Client: The target is a bacterial N-acetyltransferase domain-containing protein: MMTPHRIEISDQPNTEAEHLLGSSLAAFNEAITGFNDRQPLTVLIKDPDTAQIVGGITGKTTLGMAFLDLFHLPEHLRGSGLGSELLQAFENEARRRGCRHAVLYTLSFQAPGFYEKHGWVKFGEVPCEPAGSSRVFLSKPL

The starting minibinder is: SDDDEENEETLKQILFDYGDNDYELLAFAGFYAKDKGVSEEKVVEFLERNGLSEDFIDLFRQVMQ

Computed backbone of the complex, before any changes:
């Protein structure tokens, strides 16, 4: 006898379900590739008095590749080399994990020159709004 | 061949992991194809088989130029 599975719709957070589904997906990917190296990679700046997160980098690693997702440094912290320290920390952790490459995309009017100064190289570009802007794709060998 | 089969499996994992975010998918698939020398045509065929829109495939072609 085949009993139909129950389908439930929810608008509530469910950390246990997210963990279970993510673990099942990771096991499936490992069985196919022989790897389970998909991991978050986060580098944070915290306020020394309040411990609040004030900036940093988020990303992930998988398949020998690191992806830099978000990079935020508040304006009052810029110009002191802190951005370079954060980027180096991201790259070093990706390298420690065994990644051979890092990849990101950014907007053409955001600082792609910053990444280029640190050895990142453009490999692609697609137009976007506003007119004259593009999304720039960069990579770096680690 | 073995290279084609390995590339297909890696592309499947990239699509599975990043298929919900177009720009992440472009970044990972685009870089992988360039790094491994997988032809644009082979990746486009893969994307078509997996239901990616023509608008997305046009973006992928631009990344590969």
């Amino acid at each position: 006898m085949m009993t139909p599975h129950r389908i439930e719709i929810s608008d509530q957070p469910n950390t246990e379900a997210e963990h279970l589904l993510g673990s099942s997906l990771a096991a499936f990917n490992e069985a196919i590739t022989g790897f389970n190296d998909r991991q978050p990679l986060t580098v944070l700046i915290k306020d020394p008095d309040t411990a609040q997160i004030v900036g940093g980098i988020t990303g992930k690693t998988t398949l020998g590749m690191a992806f830099l997702d978000l990079f935020h440094l508040p304006e009052h912290l810029r110009g002191s080399g802190l951005g370079s320290e954060l980027l180096q920390a991201f790259e070093n952790e990706a390298r420690r994990r065994g990644c051979r490459h890092a990849v990101l995309y950014t907007l053409s009017f955001q600082a792609p020159g910053f990444y280029e100064k640190h050895g990142w190289v453009k490999f692609g570009e697609v137009p976007c709004e506003p007119a004259g802007s593009s999304r720039v794709f960069l990579s770096k060998p680690l | 061949s073995d290279d084609d089969e390995e590339n297909e499996e890696t592309l499947k994992q990239i699509l599975f992991d990043y298929g919900d975010n177009d720009y992440e998918l472009l970044a990972f698939a685009g870089f992988y194809a360039k790094d491994k020398g997988v032809s644009e045509e082979k990746v486009v065929e893969f994307l078509e088989r997996n239901g990616l829109s023509e608008d997305f495939i046009d973006l992928f072609r631009q990344v590969m130029q």

What is the site like?

Consultant: It centres on target strands bearing Met65, Phe67, Val103, Phe123 and Phe137, a hydrophobic surface bordered by Lys60, Thr62, His101 and Arg135. Nearby loops and a helix add Arg38, Leu63, Leu25 and Asn29. The binder meets it with helices 1, 2 and 4. All structures and outcomes here are computed predictions, with no binding measurements behind them.

Client: Binder Leu59, in helix 4, rests against target Val126. What does Leu59Tyr do?

Consultant: The modelled interface deteriorates. The mutant has no reliable placement, so its contacts are unknown, though tyrosine may be too bulky here.

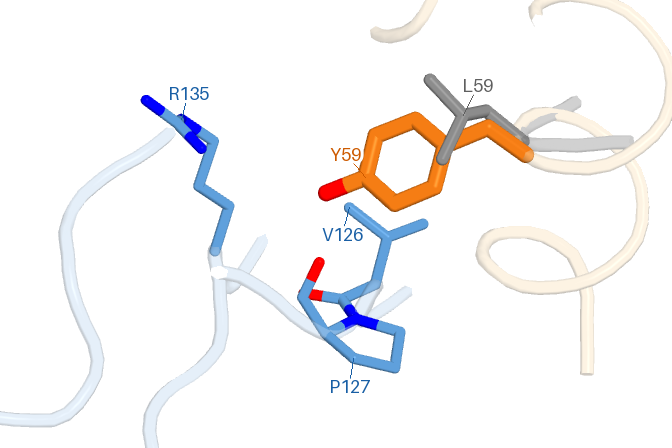
Leu59Tyr overlaid on the earlier pose near target Val126, Pro127 and Arg135, with the old side chain gray, the new one orange and target residues blue. The close-ups each come from a single predicted structure, whose polar contacts are dashed; the description keeps to bonds found in a majority of the models.

Client: In helix 1, Gln13 lies against target Leu63. How about Gln13Met?

Consultant: The modelled interface deteriorates, and the pose is uncertain. Methionine keeps roughly the same reach, so the loss of the polar amide may matter.

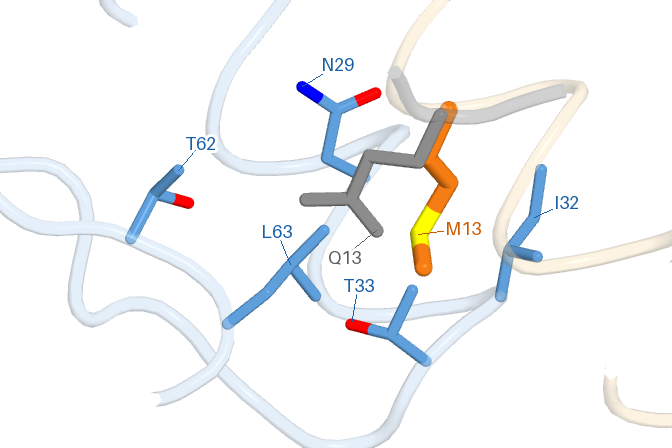
Gln13Met overlaid on the earlier pose near target Asn29 and Leu63.

Client: Glu24, in helix 2, forms a salt bridge with target Lys60 and touches Phe67, but sits near the target's negative Asp69. What about Glu24Tyr?

Consultant: The modelled interface deteriorates, leaving no dependable pose. Pairing with Lys60 is probably worth more than relief from the nearby like charge.

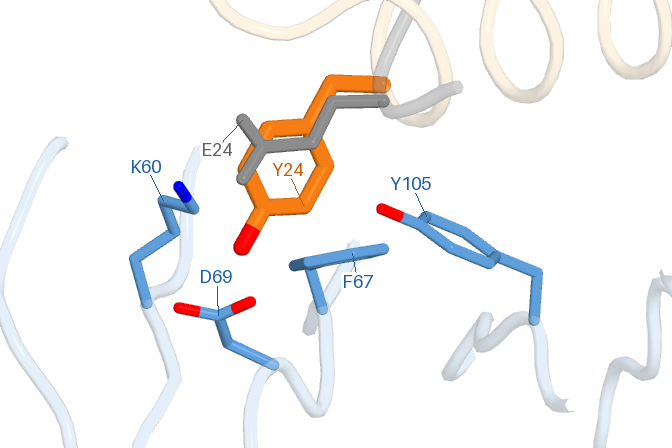
Glu24Tyr overlaid on the earlier pose near target Lys60, Phe67 and Asp69.

Client: Gln62, in helix 4, only grazes target Glu125, Val126 and Pro127. And Gln62Leu?

Consultant: With leucine, the modelled interface deteriorates and the binder cannot be placed confidently. This peripheral position may prefer a polar side chain.

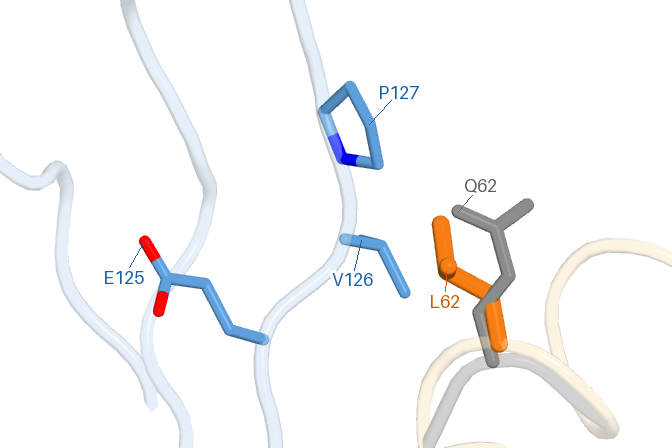
Gln62Leu overlaid on the earlier pose near target Glu125, Val126 and Pro127.

Client: Ile14, in helix 1, brushes target Leu63 and Met65. What happens with Ile14Val?

Consultant: The modelled interface deteriorates, and the mutant's position is unclear. Valine is a carbon smaller and perhaps falls short of those hydrophobic neighbours.

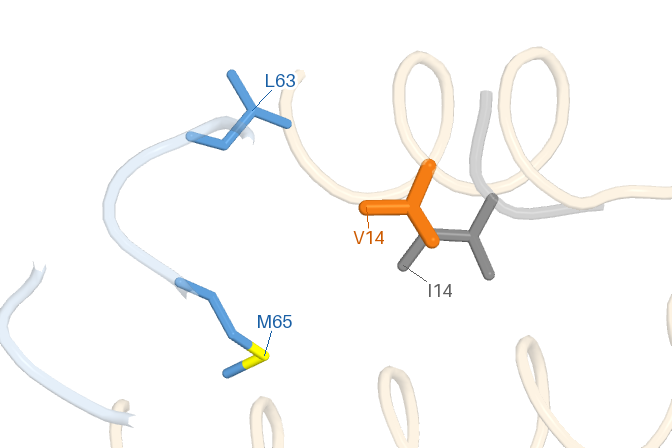
Ile14Val beside target Leu63 and Met65.

Client: Val63, in helix 4, nestles against target Phe123 and Phe137. How does Val63His fare?

Consultant: Its modelled interface deteriorates, with no trustworthy pose. A larger, polar ring plausibly suits this greasy patch less than compact valine does.

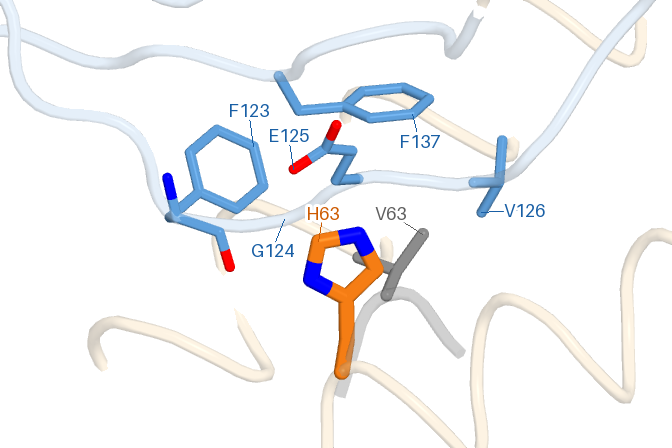
Val63His overlaid on the earlier pose near target Phe123 and Phe137.

Client: Back at Gln62, with its light touch on target Glu125 through Pro127, what about Gln62Trp?

Consultant: The modelled interface deteriorates and the placement is doubtful. As with leucine, extra hydrophobic surface at this edge seems unhelpful.

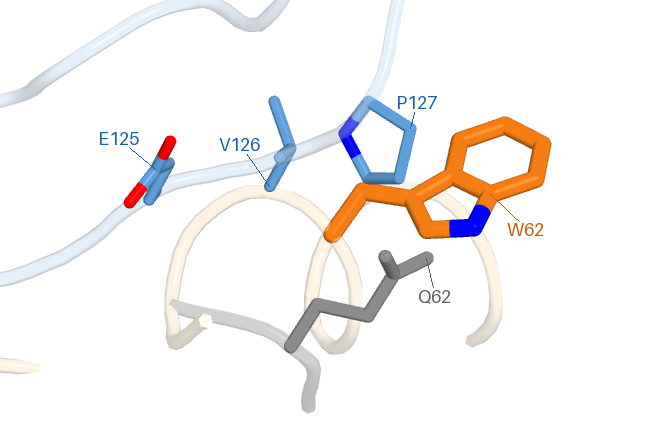
Gln62Trp overlaid on the earlier pose near target Glu125, Val126 and Pro127.

Client: Lys34, in helix 2, lies against target Phe123 and hydrogen bonds to its backbone. What does Lys34Glu give?

Consultant: The modelled interface deteriorates, without a reliable pose. Glutamate cannot donate a hydrogen bond to a backbone carbonyl as lysine can, which may be the cause.

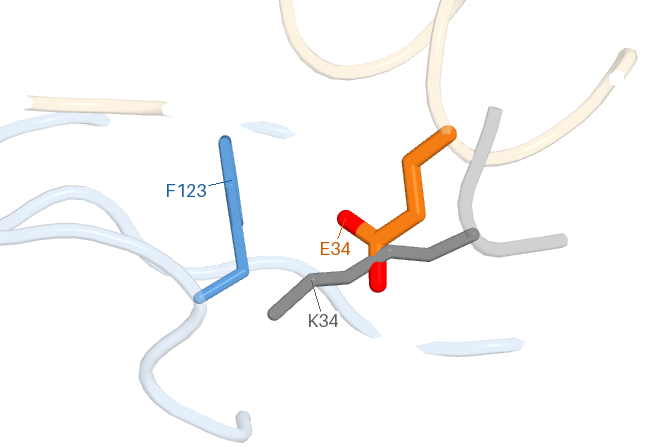
Lys34Glu beside target Phe123.

Client: What about Gln13Asn, where the glutamine meets target Leu63?

Consultant: Here the modelled interface deteriorates, and contacts cannot be assigned confidently. Asparagine keeps the amide on a shorter arm. Taken with methionine, this suggests that both reach and polarity count.

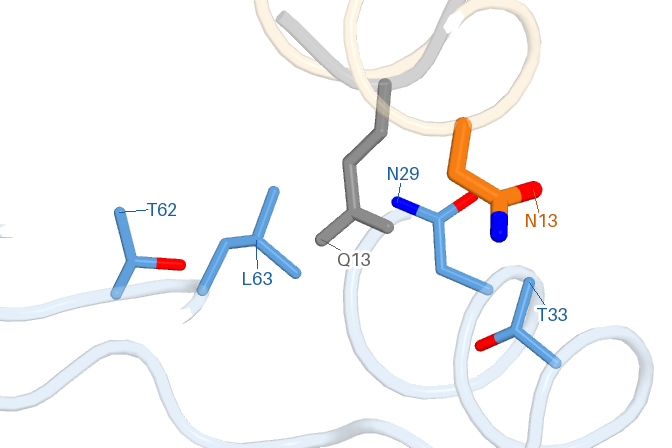
Gln13Asn near target Asn29, Thr62 and Leu63.

Client: Tyr18, in helix 1, leans on target Lys60 and Thr62. And Tyr18Lys?

Consultant: The modelled interface deteriorates, again with an uncertain pose. Losing the ring and adding positive charge near Lys60 could both hurt. Still, every mutant so far lacks a firm placement, so the start may simply be fragile, and these explanations are tentative. It remains the working design.

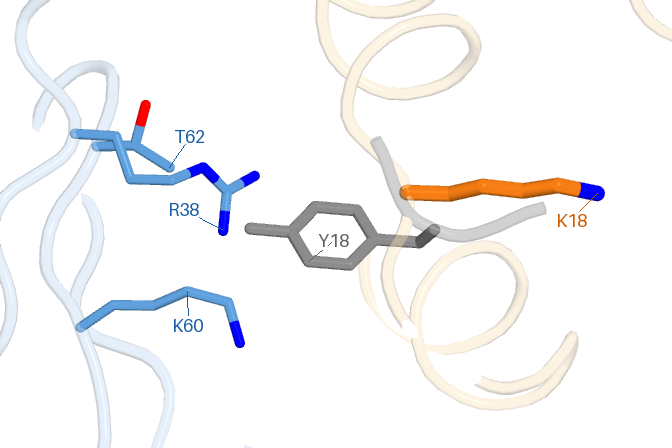
Tyr18Lys near target Arg38, Lys60 and Thr62.

Client: Phe16, in helix 1, contacts Leu25 and Asn29 on the target's helix. What does Phe16Tyr do?

Consultant: The modelled interface improves greatly, and this becomes the working design. Tyr16 keeps the contact with Leu25 but not Asn29, while binder Asp17 comes near the like-charged target Asp37. The hydroxyl may suit a partly exposed spot, but the contacts don't explain the gain.

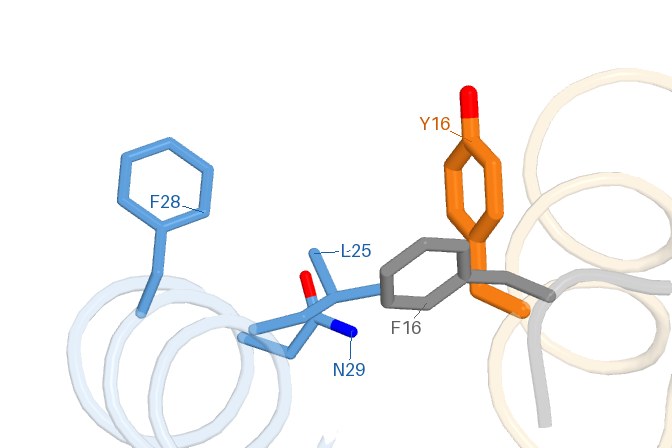
Phe16Tyr near target Leu25, Phe28 and Asn29.

Client: On that background, Glu24 still pairs with target Lys60, beside Phe67 and Asp69. How about Glu24Pro?

Consultant: The modelled interface deteriorates sharply, and no credible pose emerges. Like tyrosine, proline cannot form the salt bridge, and it may also distort helix 2.

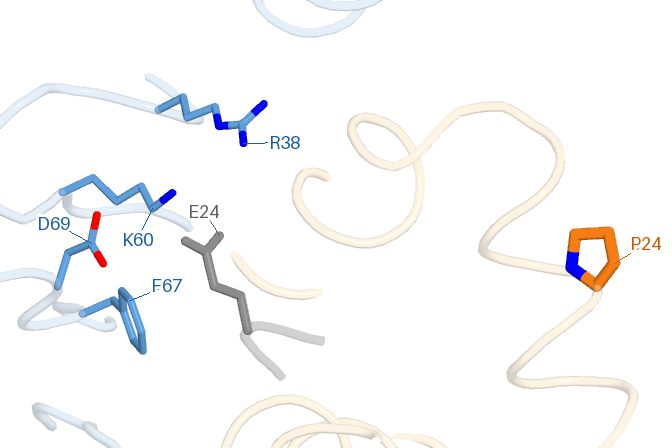
Glu24Pro overlaid on the earlier pose near target Lys60, Phe67 and Asp69.

Client: Asp35, in helix 2, now hardly reaches target His101. What happens with Asp35Leu?

Consultant: The modelled interface improves, so the edit joins Tyr16 in the working design. Leu35 settles against His101, although binder Phe28 loses contact with target Val103. Leucine probably offers the histidine ring a better packing surface than a short carboxylate does.

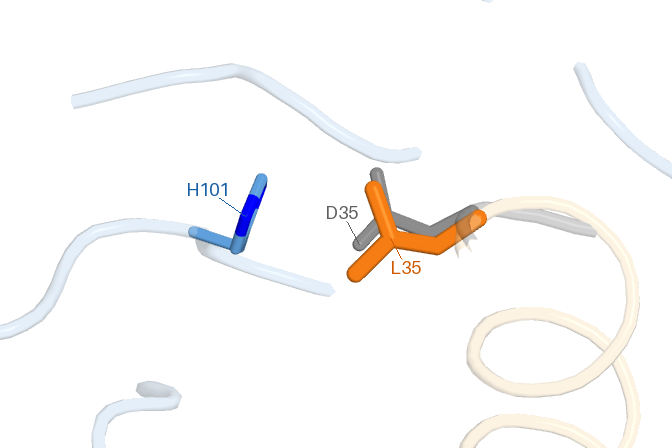
Asp35Leu beside target His101.

Client: Phe31, in helix 2, spans target Met65, His101, Val103, Phe123 and Ser139. And Phe31Ile?

Consultant: The modelled interface deteriorates markedly. Ile31 retains only Phe123 and Ser139, and binder Lys34 loses its hydrogen bond to the target backbone. The broad ring seems necessary to bridge these strands.

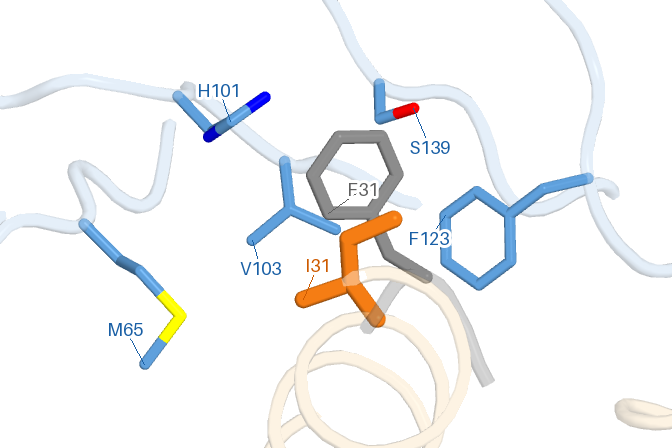
Phe31Ile among target Met65, His101, Val103, Phe123 and Ser139.

Client: Asp17, in helix 1, hydrogen bonds to target Thr62 and sits close to target Asp37. What about Asp17Ala?

Consultant: With alanine, the modelled interface deteriorates. Ala17 makes a backbone hydrogen bond with target Arg38, while binder Tyr16 gains one with target Asn29 and touches target Ile32 and Thr33. Apparently neither these additions nor the removal of repulsion makes up for the lost carboxylate and its bond to Thr62.

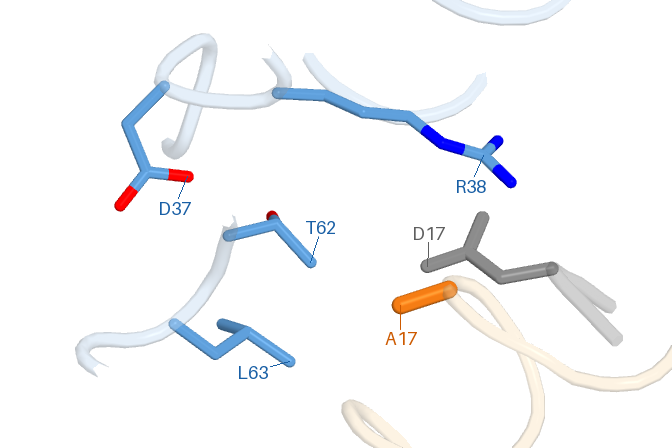
Asp17Ala near target Asp37, Arg38 and Thr62.

Client: Leu35 rests on target His101. How does Leu35Thr compare?

Consultant: The modelled interface deteriorates. Threonine only skims His101, much as aspartate does, suggesting that this position benefits from a longer, nonpolar side chain.

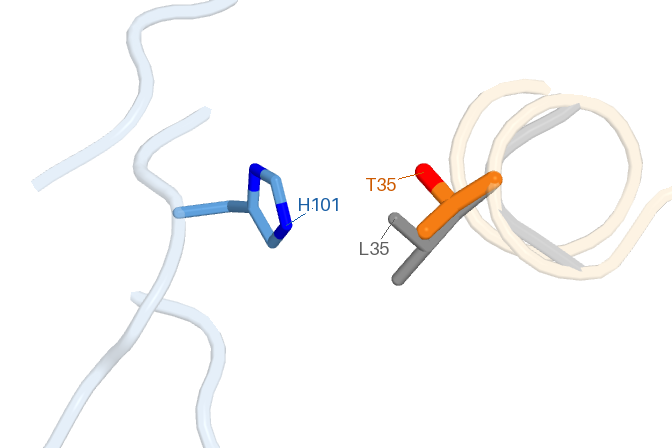
Leu35Thr beside target His101, with the old binder overlaid on the new pose.

Client: What does Phe31Val do, given the ring's contacts with target Met65, His101, Val103, Phe123 and Ser139?

Consultant: The modelled interface deteriorates severely. Val31 reaches only Val103, and binder Lys34 again loses its hydrogen bond. Binder Ala27 and Tyr32 pick up target Val103 and Met65 respectively. As with isoleucine, a smaller branched residue probably leaves too much surface uncovered.

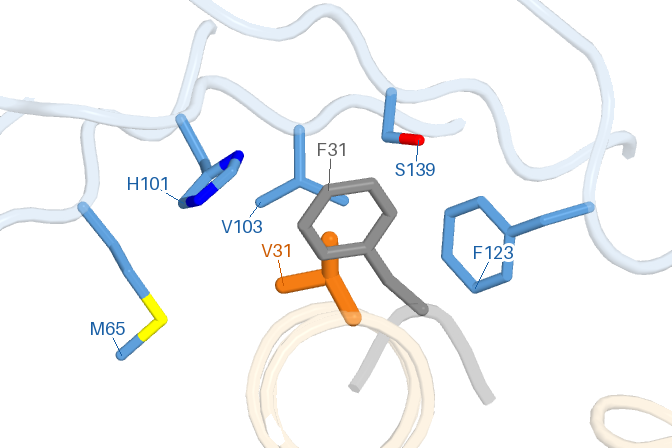
Phe31Val among target Met65, His101, Val103, Phe123 and Ser139.

Client: Binder Phe28, in helix 2, sits against target Met65 and Phe67. And Phe28Met?

Consultant: The modelled interface improves substantially, and the working design takes on this edit. Met28 keeps both neighbours and adds target Val103. In helix 1, Gln13 now touches target Asp37, Ile14 meets target Met65, and Asp17 gains a backbone hydrogen bond with target Lys60. Flexible methionine may fit where a rigid ring holds the binder off, letting both helices settle.

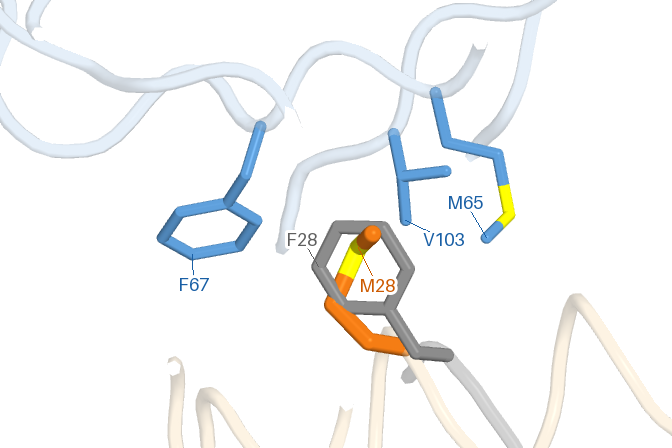
Phe28Met against target Met65, Phe67 and Val103.

Client: Next door, Ala27 touches target Phe137. What about Ala27Leu?

Consultant: The modelled interface deteriorates. Leu27 reaches target Phe67, Val103, Leu104, Tyr105 and Phe123 as well as Phe137. However, binder Met28 loses Phe67, Ile14 loses target Met65, and Asp17 loses its backbone bond with target Lys60. The added bulk likely acts as a wedge, gaining local contacts at the expense of the wider fit.

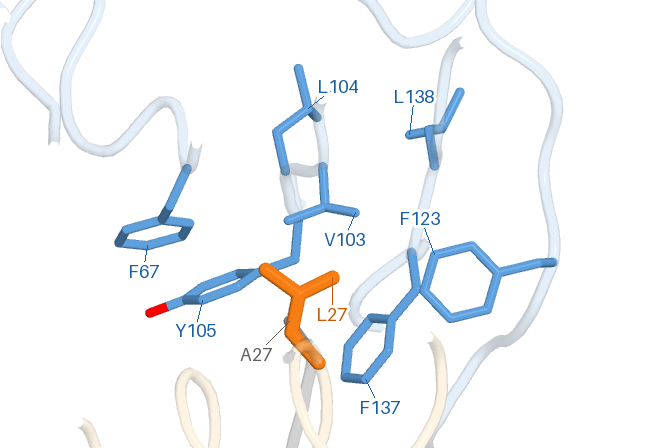
Ala27Leu among target Phe67, Val103, Tyr105, Phe123 and Phe137.

Client: Which design comes out best overall?

Consultant: The one carrying Phe16Tyr, Asp35Leu and Phe28Met. Its modelled interface improves greatly on the start and is confidently predicted, though real binding remains unknown.

Its sequence is: SDDDEENEETLKQILYDYGDNDYELLAMAGFYAKLKGVSEEKVVEFLERNGLSEDFIDLFRQVMQ

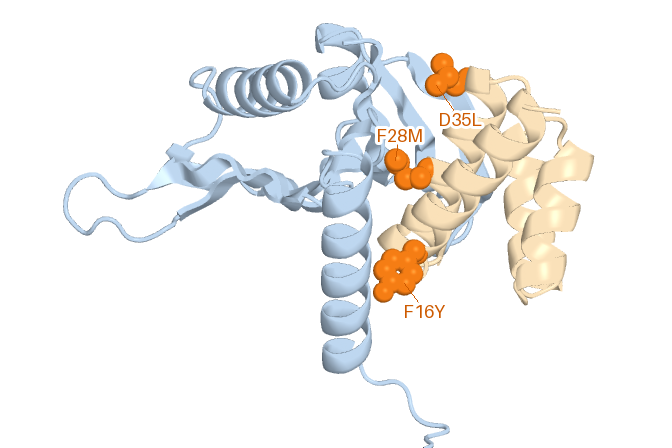
The final complex, with the target pale blue, the binder pale orange and side chains that differ from the start as orange spheres.

Client: So what does this target want from a binder?

Consultant: The predictions favor a fitted hydrophobic face on helix 2: small Ala27 against target Phe137, flexible Met28 over target Met65, Phe67 and Val103, aromatic Phe31 across the strands, and Leu35 long enough to reach target His101. Charged residues flank that face, with Glu24 pairing with target Lys60 and Lys34 bonding to the backbone of target Phe123. Binder Tyr23 also meets target Tyr105 and Arg135, though no mutant tests it.

On helix 1, they favor tyrosine at 16, which lies against target Gly22 in the final model, and Ile14 on target Met65. Polar groups fit here too: Gln13 bonds to target Asn29, Asp17 pairs with target Arg38, and both Asp17 and Tyr18 bond to target Thr62. Helix 4 does best with aliphatic Leu59 and Val63 and polar Gln62.

The predictions disfavor shrinking binder Phe31, enlarging Ala27, putting proline at 24 or short polar residues at 35, and adding hydrophobic bulk at 62. They also favor keeping the acids at 17 and 24, each of which has a polar partner despite a like charge nearby.